# A helical minibinder against a cytosolic protein from Aneurinibacillus

The target, a cytosolic Aneurinibacillus protein or possibly one domain of it: MSQHGDWTFLYDHKEETTTRYVSFIGEEGRYDIAIIKTKNFYGKSLVLNILTHRMAILGQKDLDEPGYLEEAFNMTEEEANELREFLRLSI

The starting binder, 93 residues long: NDSVFNPNLSPEEIKEKFEKAQKLFKELEEKLEKVSAKKRQKYLDDIIFLFPTFPYIKEQYEKFKKGEVDPKYMALLLFVFLVKAVELLKKLQ

A model of the two together, with the target as the first chain:
Amino acid sequence: MSQHGDWTFLYDHKEETTTRYVSFIGEEGRYDIAIIKTKNFYGKSLVLNILTHRMAILGQKDLDEPGYLEEAFNMTEEEANELREFLRLSI
Amino acid sequence: NDSVFNPNLSPEEIKEKFEKAQKLFKELEEKLEKVSAKKRQKYLDDIIFLFPTFPYIKEQYEKFKKGEVDPKYMALLLFVFLVKAVELLKKLQ
């Protein structure tokens, strides 16, 4: 094996990324998210909800898919609409 | 063929498997761009595994060509990727 130590890696890939951590209070709720700009997902961002540990791979068109943000992040339509507006400016 | 692990691939067989992996990764990128976000979310775990995996395989294959990677390890990496990539492509049909 070309590995050393006790592990066999199926991958060990390093990427330099920009990660934005943001916590904000809107009219509908509080949002604590990390937005990871990466080359790994065909031009889309990885968005993590820090409090719920839910995540999604998001591009601009995905933000407009009906019902998607609500389901992916387990939030109300009102909360999803508010998060969508923030994410349009951020991903 | 690709569903059975063979640790004793020749260098030419490893090259052929790498070229197939490269082709399948491109097919995955194109397919995932076209499917709905909800469908991508259903297979998020598979995507998160496969997408860092291919760049790593590419790095290892360059080292393999220089004699710096154990052929059995290179064969393992290619096997795992190819099995998982084919399975995900089938799920996306």
């Amino acid at each position: 094996m070309s590995q050393h130590g006790d592990w066999t890696f199926l991958y060990d890939h390093k990427e330099e990324t920009t990660t934005r951590y943001v916590s904000f209070i809107g009219e509908e709720g509080r949002y604590d998210i990390a937005i990871i700009k990466t080359k790994n997902f065909y031009g889309k961002s990885l968005v993590l909800n820090i409090l719920t540990h839910r995540m999604a791979i998001l591009g601009q068109k995905d933000l407009d898919e009906p019902g998607y943000l609500e389901e992916a992040f387990n939030m109300t339509e009102e909360e999803a609409n508010e998060l969508r507006e923030f994410l349009r400016l951020s991903i | 063929n690709d569903s059975v692990f063979n640790p004793n691939l020749s260098p030419e067989e490893i090259k052929e498997k790498f070229e197939k992996a490269q082709k399948l990764f491109k097919e995955l990128e194109e397919k995932l761009e076209k499917v709905s976000a909800k469908k991508r979310q259903k297979y998020l775990d598979d995507i998160i595994f496969l997408f860092p995996t291919f760049p790593y395989i590419k790095e290892q294959y360059e080292k393999f060509k220089k004699g710096e990677v154990d052929p059995k390890y290179m064969a393992l990496l290619l096997f795992v990727f190819l099995v998982k990539a084919v399975e995900l492509l089938k799920k996306l049909q």

The site includes a target loop running from Thr8 to His13, an aromatic loop with Phe41 and Tyr42, a strand from Met55 to Ile57, and a region around Asp62, Glu65 and Tyr68. The binder lays its second helix across these, flanked by its first and third helices. All structures here, and all gains, losses and ties, are computed estimates rather than measurements. Each candidate mutates the incumbent, the best binder so far, and is compared with it.

## The target's aromatic residues and the Leu10 loop

The first candidate is L32Q/S36W/P52Q. Binder Leu32 rests on target Tyr42, Ser36 grazes target Glu65, and Pro52 lies against target Tyr11. Computed binding goes down sharply, and the model cannot place the binder reliably. A polar group at 52 or a bulky ring at 36 could be responsible, but the effects cannot be separated.

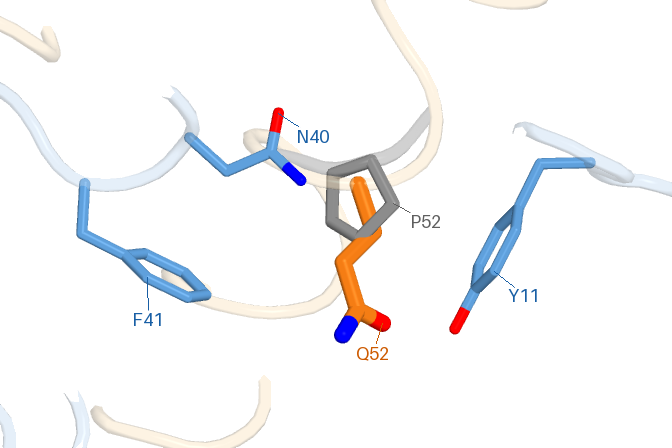
P52Q, laid onto the earlier design's pose near Tyr11, Asn40 and Phe41, with the old side chain gray, the new one orange and target residues blue. Dashes in these pictures mark polar contacts in a single prediction; the text counts only contacts that most of the models share.

Y56I replaces a binder ring that spans target Leu10, Tyr11 and Asp12. Predicted affinity decreases. Isoleucine touches Tyr11 and His13 instead, and binder Phe49 loses Leu10 and Tyr11. Contacts form elsewhere, but a short, branched side chain probably cannot cover this loop as a flat ring does.

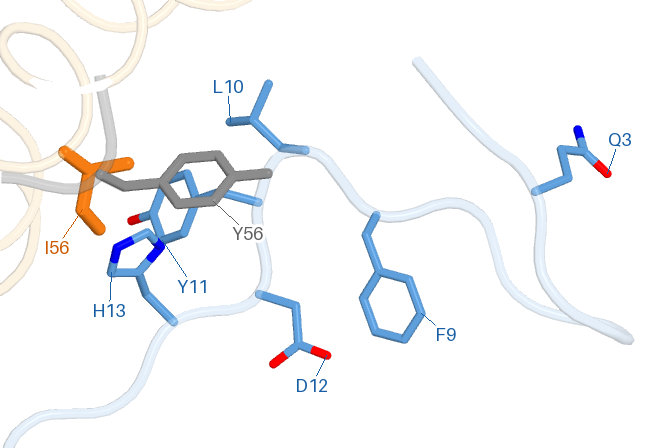
Y56I beside the target's Leu10, Tyr11, Asp12 and His13.

L44H/P52E/L77Y changes binder Leu44, which sits on target Met55 and Ile57, along with Pro52 on target Tyr11 and Leu77 on target Leu10. The modelled interaction gets much weaker, with no trustworthy pose. Putting polar or charged groups into several hydrophobic contacts at once is a plausible cause.

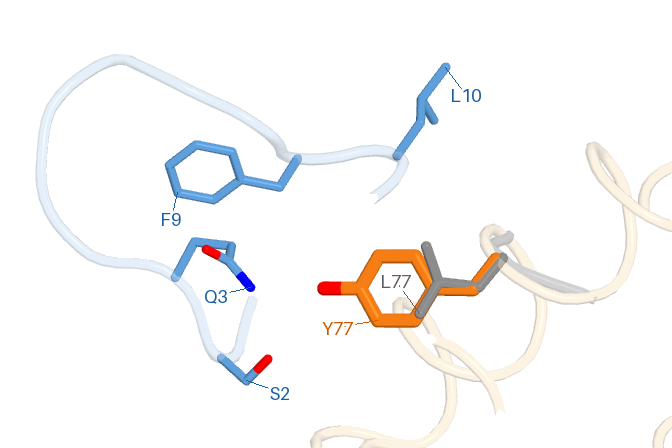
L77Y, laid onto the earlier design's pose near target Phe9 and Leu10.

In Q60S/Y73A/L76R, the best-connected residue is binder Tyr73, which touches target Met1 and Thr8 and hydrogen-bonds to the Phe9 backbone. Gln60 has no lasting contact, and Leu76 only brushes target Thr8. The set is predicted to be harmful. None of the replacements holds onto the target, so losing the tyrosine is the likeliest explanation, though it is not tested alone.

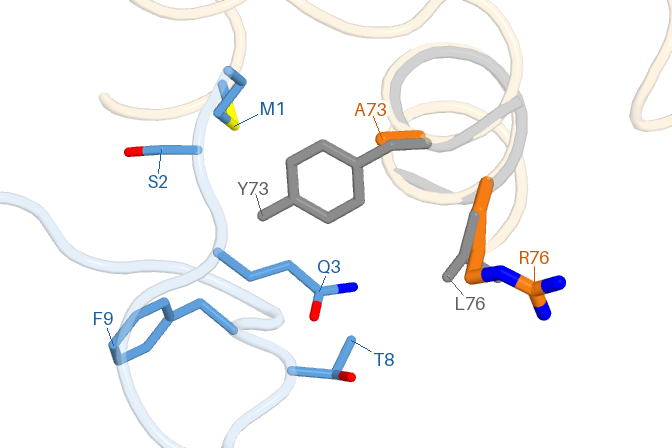
Y73A and L76R near the target's Met1, Thr8 and Phe9.

## The Met55 strand and the surface around Tyr42

Q41N shortens a binder glutamine that lies against target Ala56 and Tyr68 and hydrogen-bonds to Tyr68 and the Met55 backbone. Predicted affinity is lower. Asparagine still touches Tyr68 but makes neither hydrogen bond. The amide is the same, so the missing methylene, and the reach it provides, appears to matter.

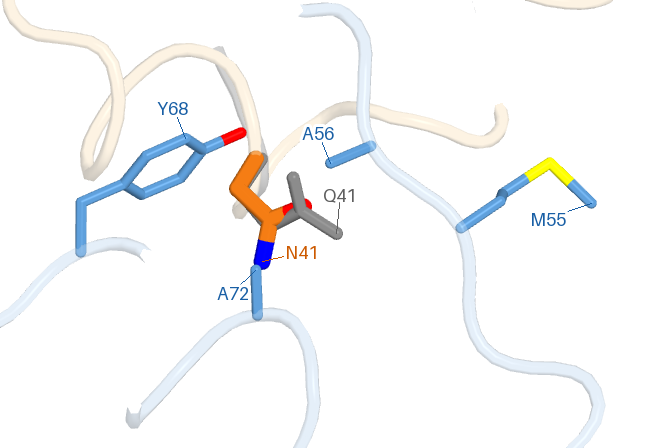
Q41N with target Met55, Ala56, Tyr68 and Ala72.

L32Q/E59R alters binder Leu32, on target Tyr42, and Glu59, hydrogen-bonded to target His13. Computed binding is essentially unchanged. Gln32 stays on Tyr42, while Arg59 both bonds to His13 and lies against it. Histidine can donate or accept a hydrogen bond, which may explain why either charge serves. L32Q now looks an unlikely sole cause of the first candidate's loss.

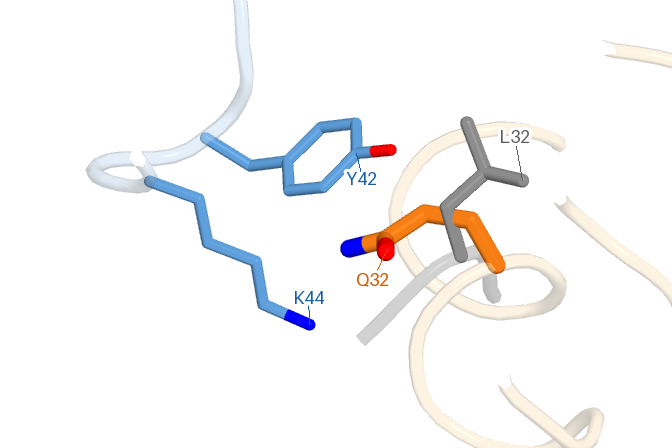
L32Q next to target Tyr42 and Lys44.

Next comes E33L/R40L/I48L. Binder Glu33 skims target Tyr42; Arg40 contacts target Tyr42 and the like-charged Lys44 and forms a salt bridge with Asp62; Ile48 sits on target Phe41 and Met55. The modelled interaction gets weaker. Leu33 settles on Tyr42, Leu40 keeps only Lys44, and Leu48 trades Met55 for target Leu46. The lost salt bridge or the altered fit at 48 could each account for this.

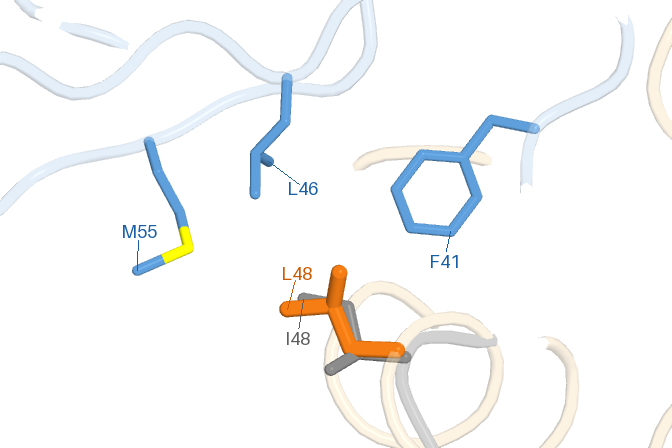
I48L among target Phe41, Leu46 and Met55.

## Around Leu10, Tyr11 and His13

T53S removes a methyl group from a binder threonine in only glancing contact with target Leu10 and Tyr11. Predicted affinity increases, and this becomes the incumbent. Ser53 now sits against Tyr11. Perhaps the smaller, unbranched side chain lets the helix settle closer to the ring.

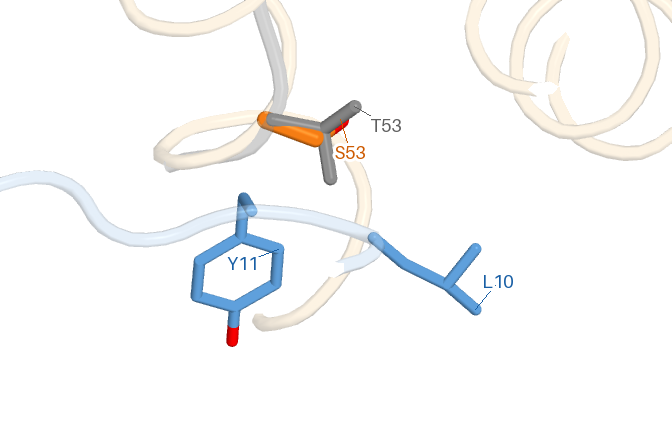
T53S beside target Leu10 and Tyr11.

L77R puts a charge in place of the binder leucine that touches target Leu10. It is predicted to be harmless, without offering a gain, and is not kept. Arginine's aliphatic stem still meets Leu10, and the residue hydrogen-bonds to the target's Phe9 backbone while binder Tyr73 stops doing so. One bond seems simply to replace another.

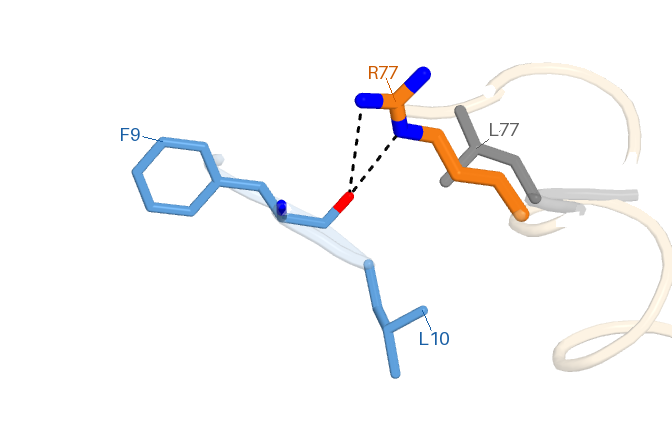
L77R with target Phe9 and Leu10.

L32F/E33A/P55A changes binder Leu32, which lies on target Tyr42, Glu33, which grazes the same ring, and Pro55, which meets target His13. Computed binding goes down. Phe32 and Ala55 keep their partners and Ala33 loses only a marginal touch, so the contacts do not explain the drop.

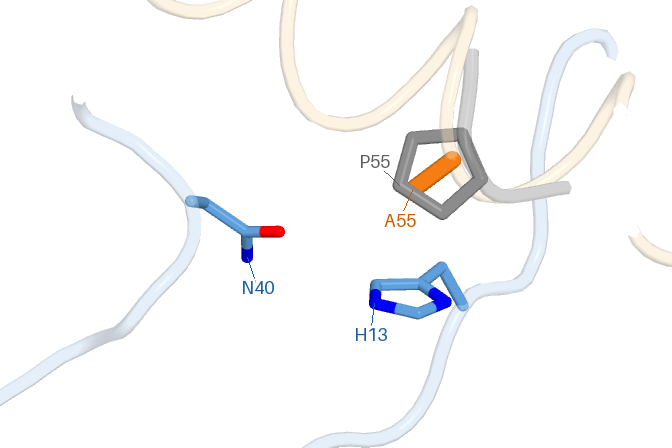
P55A near target His13 and Asn40.

## The Phe41 loop and the Glu65 region

F51I exchanges the binder ring that covers target Asn40, Phe41 and Tyr42. Predicted affinity is lower. Isoleucine retains Asn40 and Phe41 but misses Tyr42. As at binder position 56, hydrophobicity alone seems insufficient, and the breadth of a ring is probably what suits the loop.

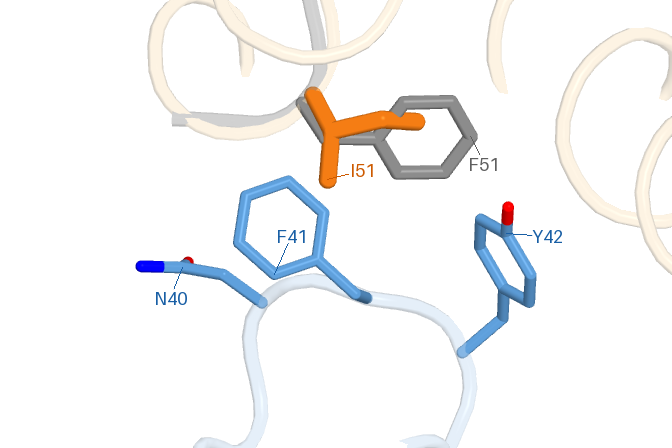
F51I against target Asn40, Phe41 and Tyr42.

A37K lengthens a binder alanine that nestles against target Asp62 and Tyr68 while its backbone hydrogen-bonds to Glu65. Predicted affinity decreases steeply. Lys37 touches Glu65 and Tyr68 and bonds to the target's Pro66 backbone, but the Asp62 contact goes, as do the backbone bonds from binder residues 37 and 38 to Glu65. Lysine might seem a natural match for this acidic patch, yet its bulk probably displaces the start of the helix.

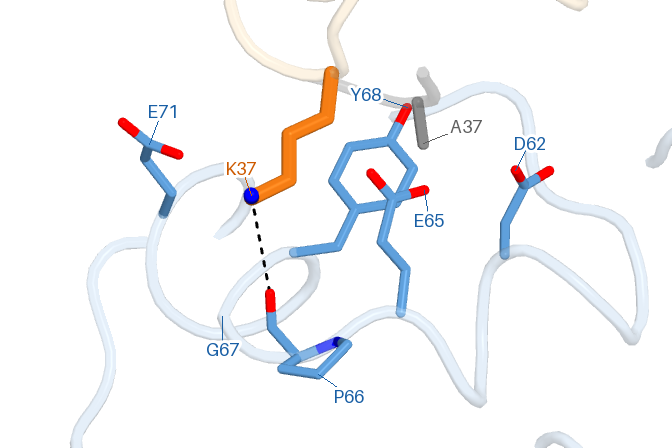
A37K with target Asp62, Glu65, Pro66 and Tyr68.

E33L/P52L replaces binder Glu33, at the fringe of target Tyr42, and Pro52, which in the incumbent touches target Tyr11 and Phe41. The pair is predicted to be helpful and is carried forward. Leu33 lies against Tyr42, and Leu52 contacts target Asn40 as well as both aromatic rings. Leucine may fill the space between the two loops better than proline, although this comparison cannot apportion the credit.

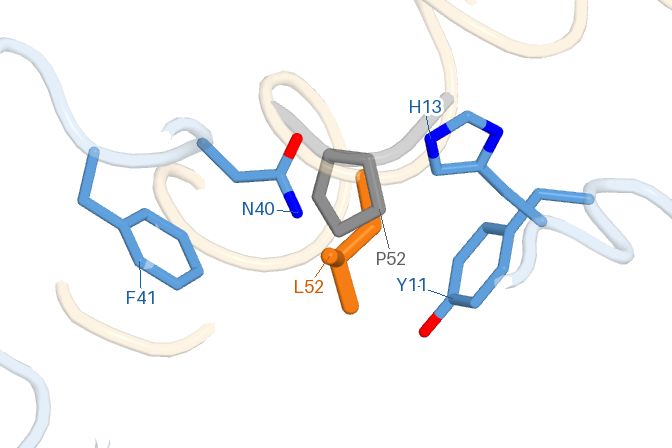
P52L among target Tyr11, His13, Asn40 and Phe41.

F49N/L52E changes binder Phe49, on target Leu10 and Tyr11, together with the newly installed Leu52. Computed binding goes down drastically, and no dependable pose emerges. Burying an amide and a carboxylate against these nonpolar surfaces would probably be costly. Every candidate with glutamine or glutamate at 52 has fared this way, though always alongside other mutations.

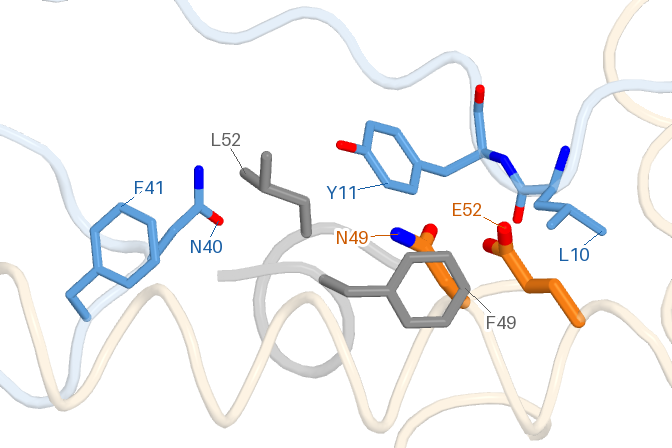
L52E and F49N, laid onto the earlier design's pose near target Leu10, Tyr11, Asn40 and Phe41.

In K38I/Y43F/L44I, binder Lys38 starts with a backbone hydrogen bond to target Glu65 and, in the incumbent, a salt bridge to Glu71. Tyr43 makes no stable contact, and Leu44 rests on target Met55 and Ile57. The modelled interaction gets stronger, giving a new incumbent. Ile38 gives up the salt bridge but keeps the backbone bond and leans on target Tyr68. Ile44 adds target Ala56, while Phe43 stays off the target. Elsewhere, binder Leu52 gains a backbone hydrogen bond to target His13, and Pro55 loses touch with that histidine. Better hydrophobic packing may outweigh the lost ion pair, but no single mutation can be credited.

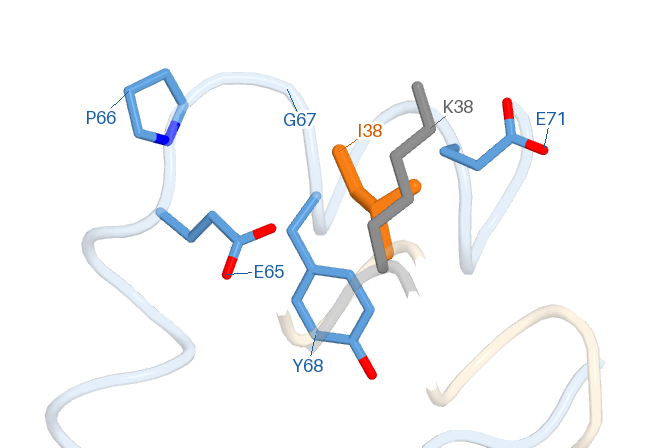
K38I near target Glu65, Tyr68 and Glu71.

## The rim and beyond

L33E restores glutamate at a binder position where leucine now only brushes target Tyr42 and Lys44. Predicted affinity holds level, so the incumbent keeps Leu33. Glutamate likewise just grazes Tyr42. This suggests that the earlier gain from E33L/P52L came mainly from Leu52.

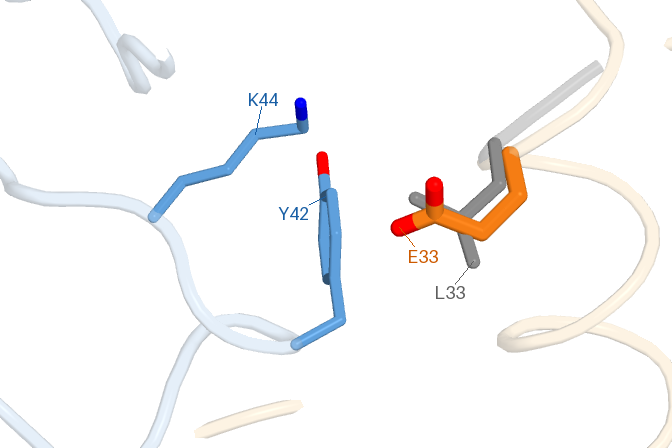
L33E beside target Tyr42 and Lys44.

S3F mutates a loop serine near the binder's N-terminus that has no regular contact with the target. Computed binding stays about the same, and the mutation is left behind. Phenylalanine finds no partner either, presumably because it is too far from the site.

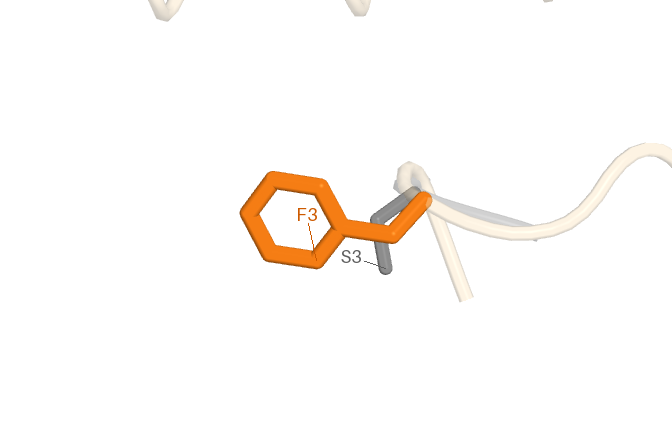
S3F, with no target residue near enough to draw.

V86I enlarges a valine in the binder's third helix, also out of contact with the target. It is predicted to be harmless but no improvement, and is not adopted. Ile86 remains clear of the interface, and a new touch between binder Tyr73 and target Ser2 brings no evident benefit.

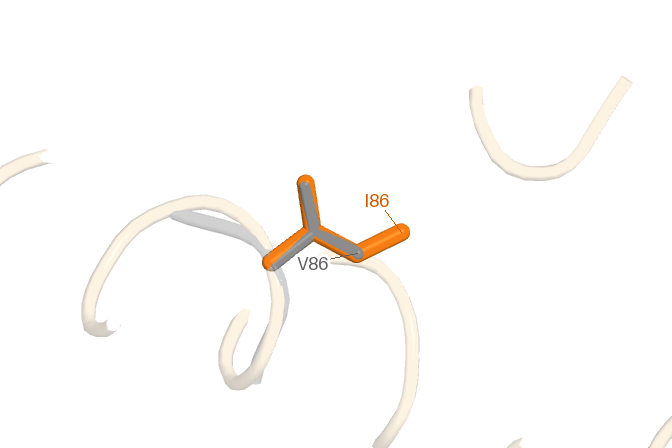
V86I, with no target residue within drawing range.

## What this target wants

The best design carries E33L/K38I/Y43F/L44I/P52L/T53S. Its predicted affinity is far higher than that of the starting binder, and its interface is modelled with confidence.

Its sequence: NDSVFNPNLSPEEIKEKFEKAQKLFKELEEKLLKVSAIKRQKFIDDIIFLFLSFPYIKEQYEKFKKGEVDPKYMALLLFVFLVKAVELLKKLQ

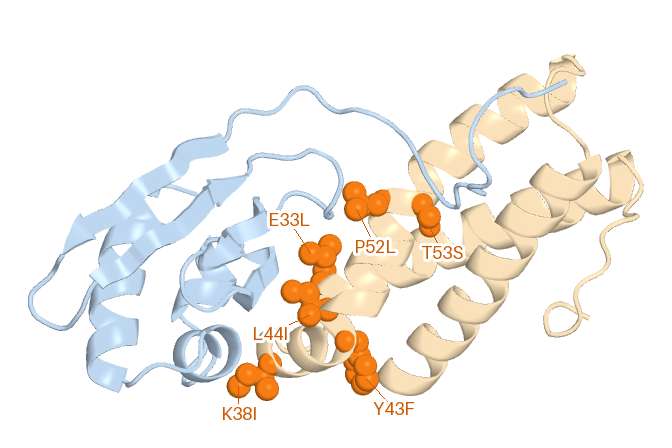
The whole final complex, with the target pale blue, the binder pale orange and the side chains that differ from the start as orange spheres.

The predictions favor a largely hydrophobic face on the binder's second helix. Single mutations support aromatic rings at binder positions 51 and 56, covering the target's Phe41 and Leu10 loops, and a small serine at 53 beside target Tyr11. They also support glutamine at 41, long enough to bond to target Tyr68 and the Met55 backbone, and alanine at 37, where the binder backbone approaches target Glu65.

With less certainty, since the evidence comes from combinations, they favor leucine at binder position 52 between target Tyr11 and Phe41, phenylalanine at 49, and isoleucines at 38, 44 and 48. Binder Arg40, paired with target Asp62, and binder Tyr73, bonded to the target's Phe9 backbone, also look worth keeping. Binder positions 32, 33, 59 and 77 accept some polar or charged residues, and the changes at 3 and 86 make little difference.

The predictions argue against a long side chain at binder position 37, a shortened amide at 41, isoleucine in place of the rings at 51 and 56, and, more tentatively, polar or charged groups at 44, 49 and 52.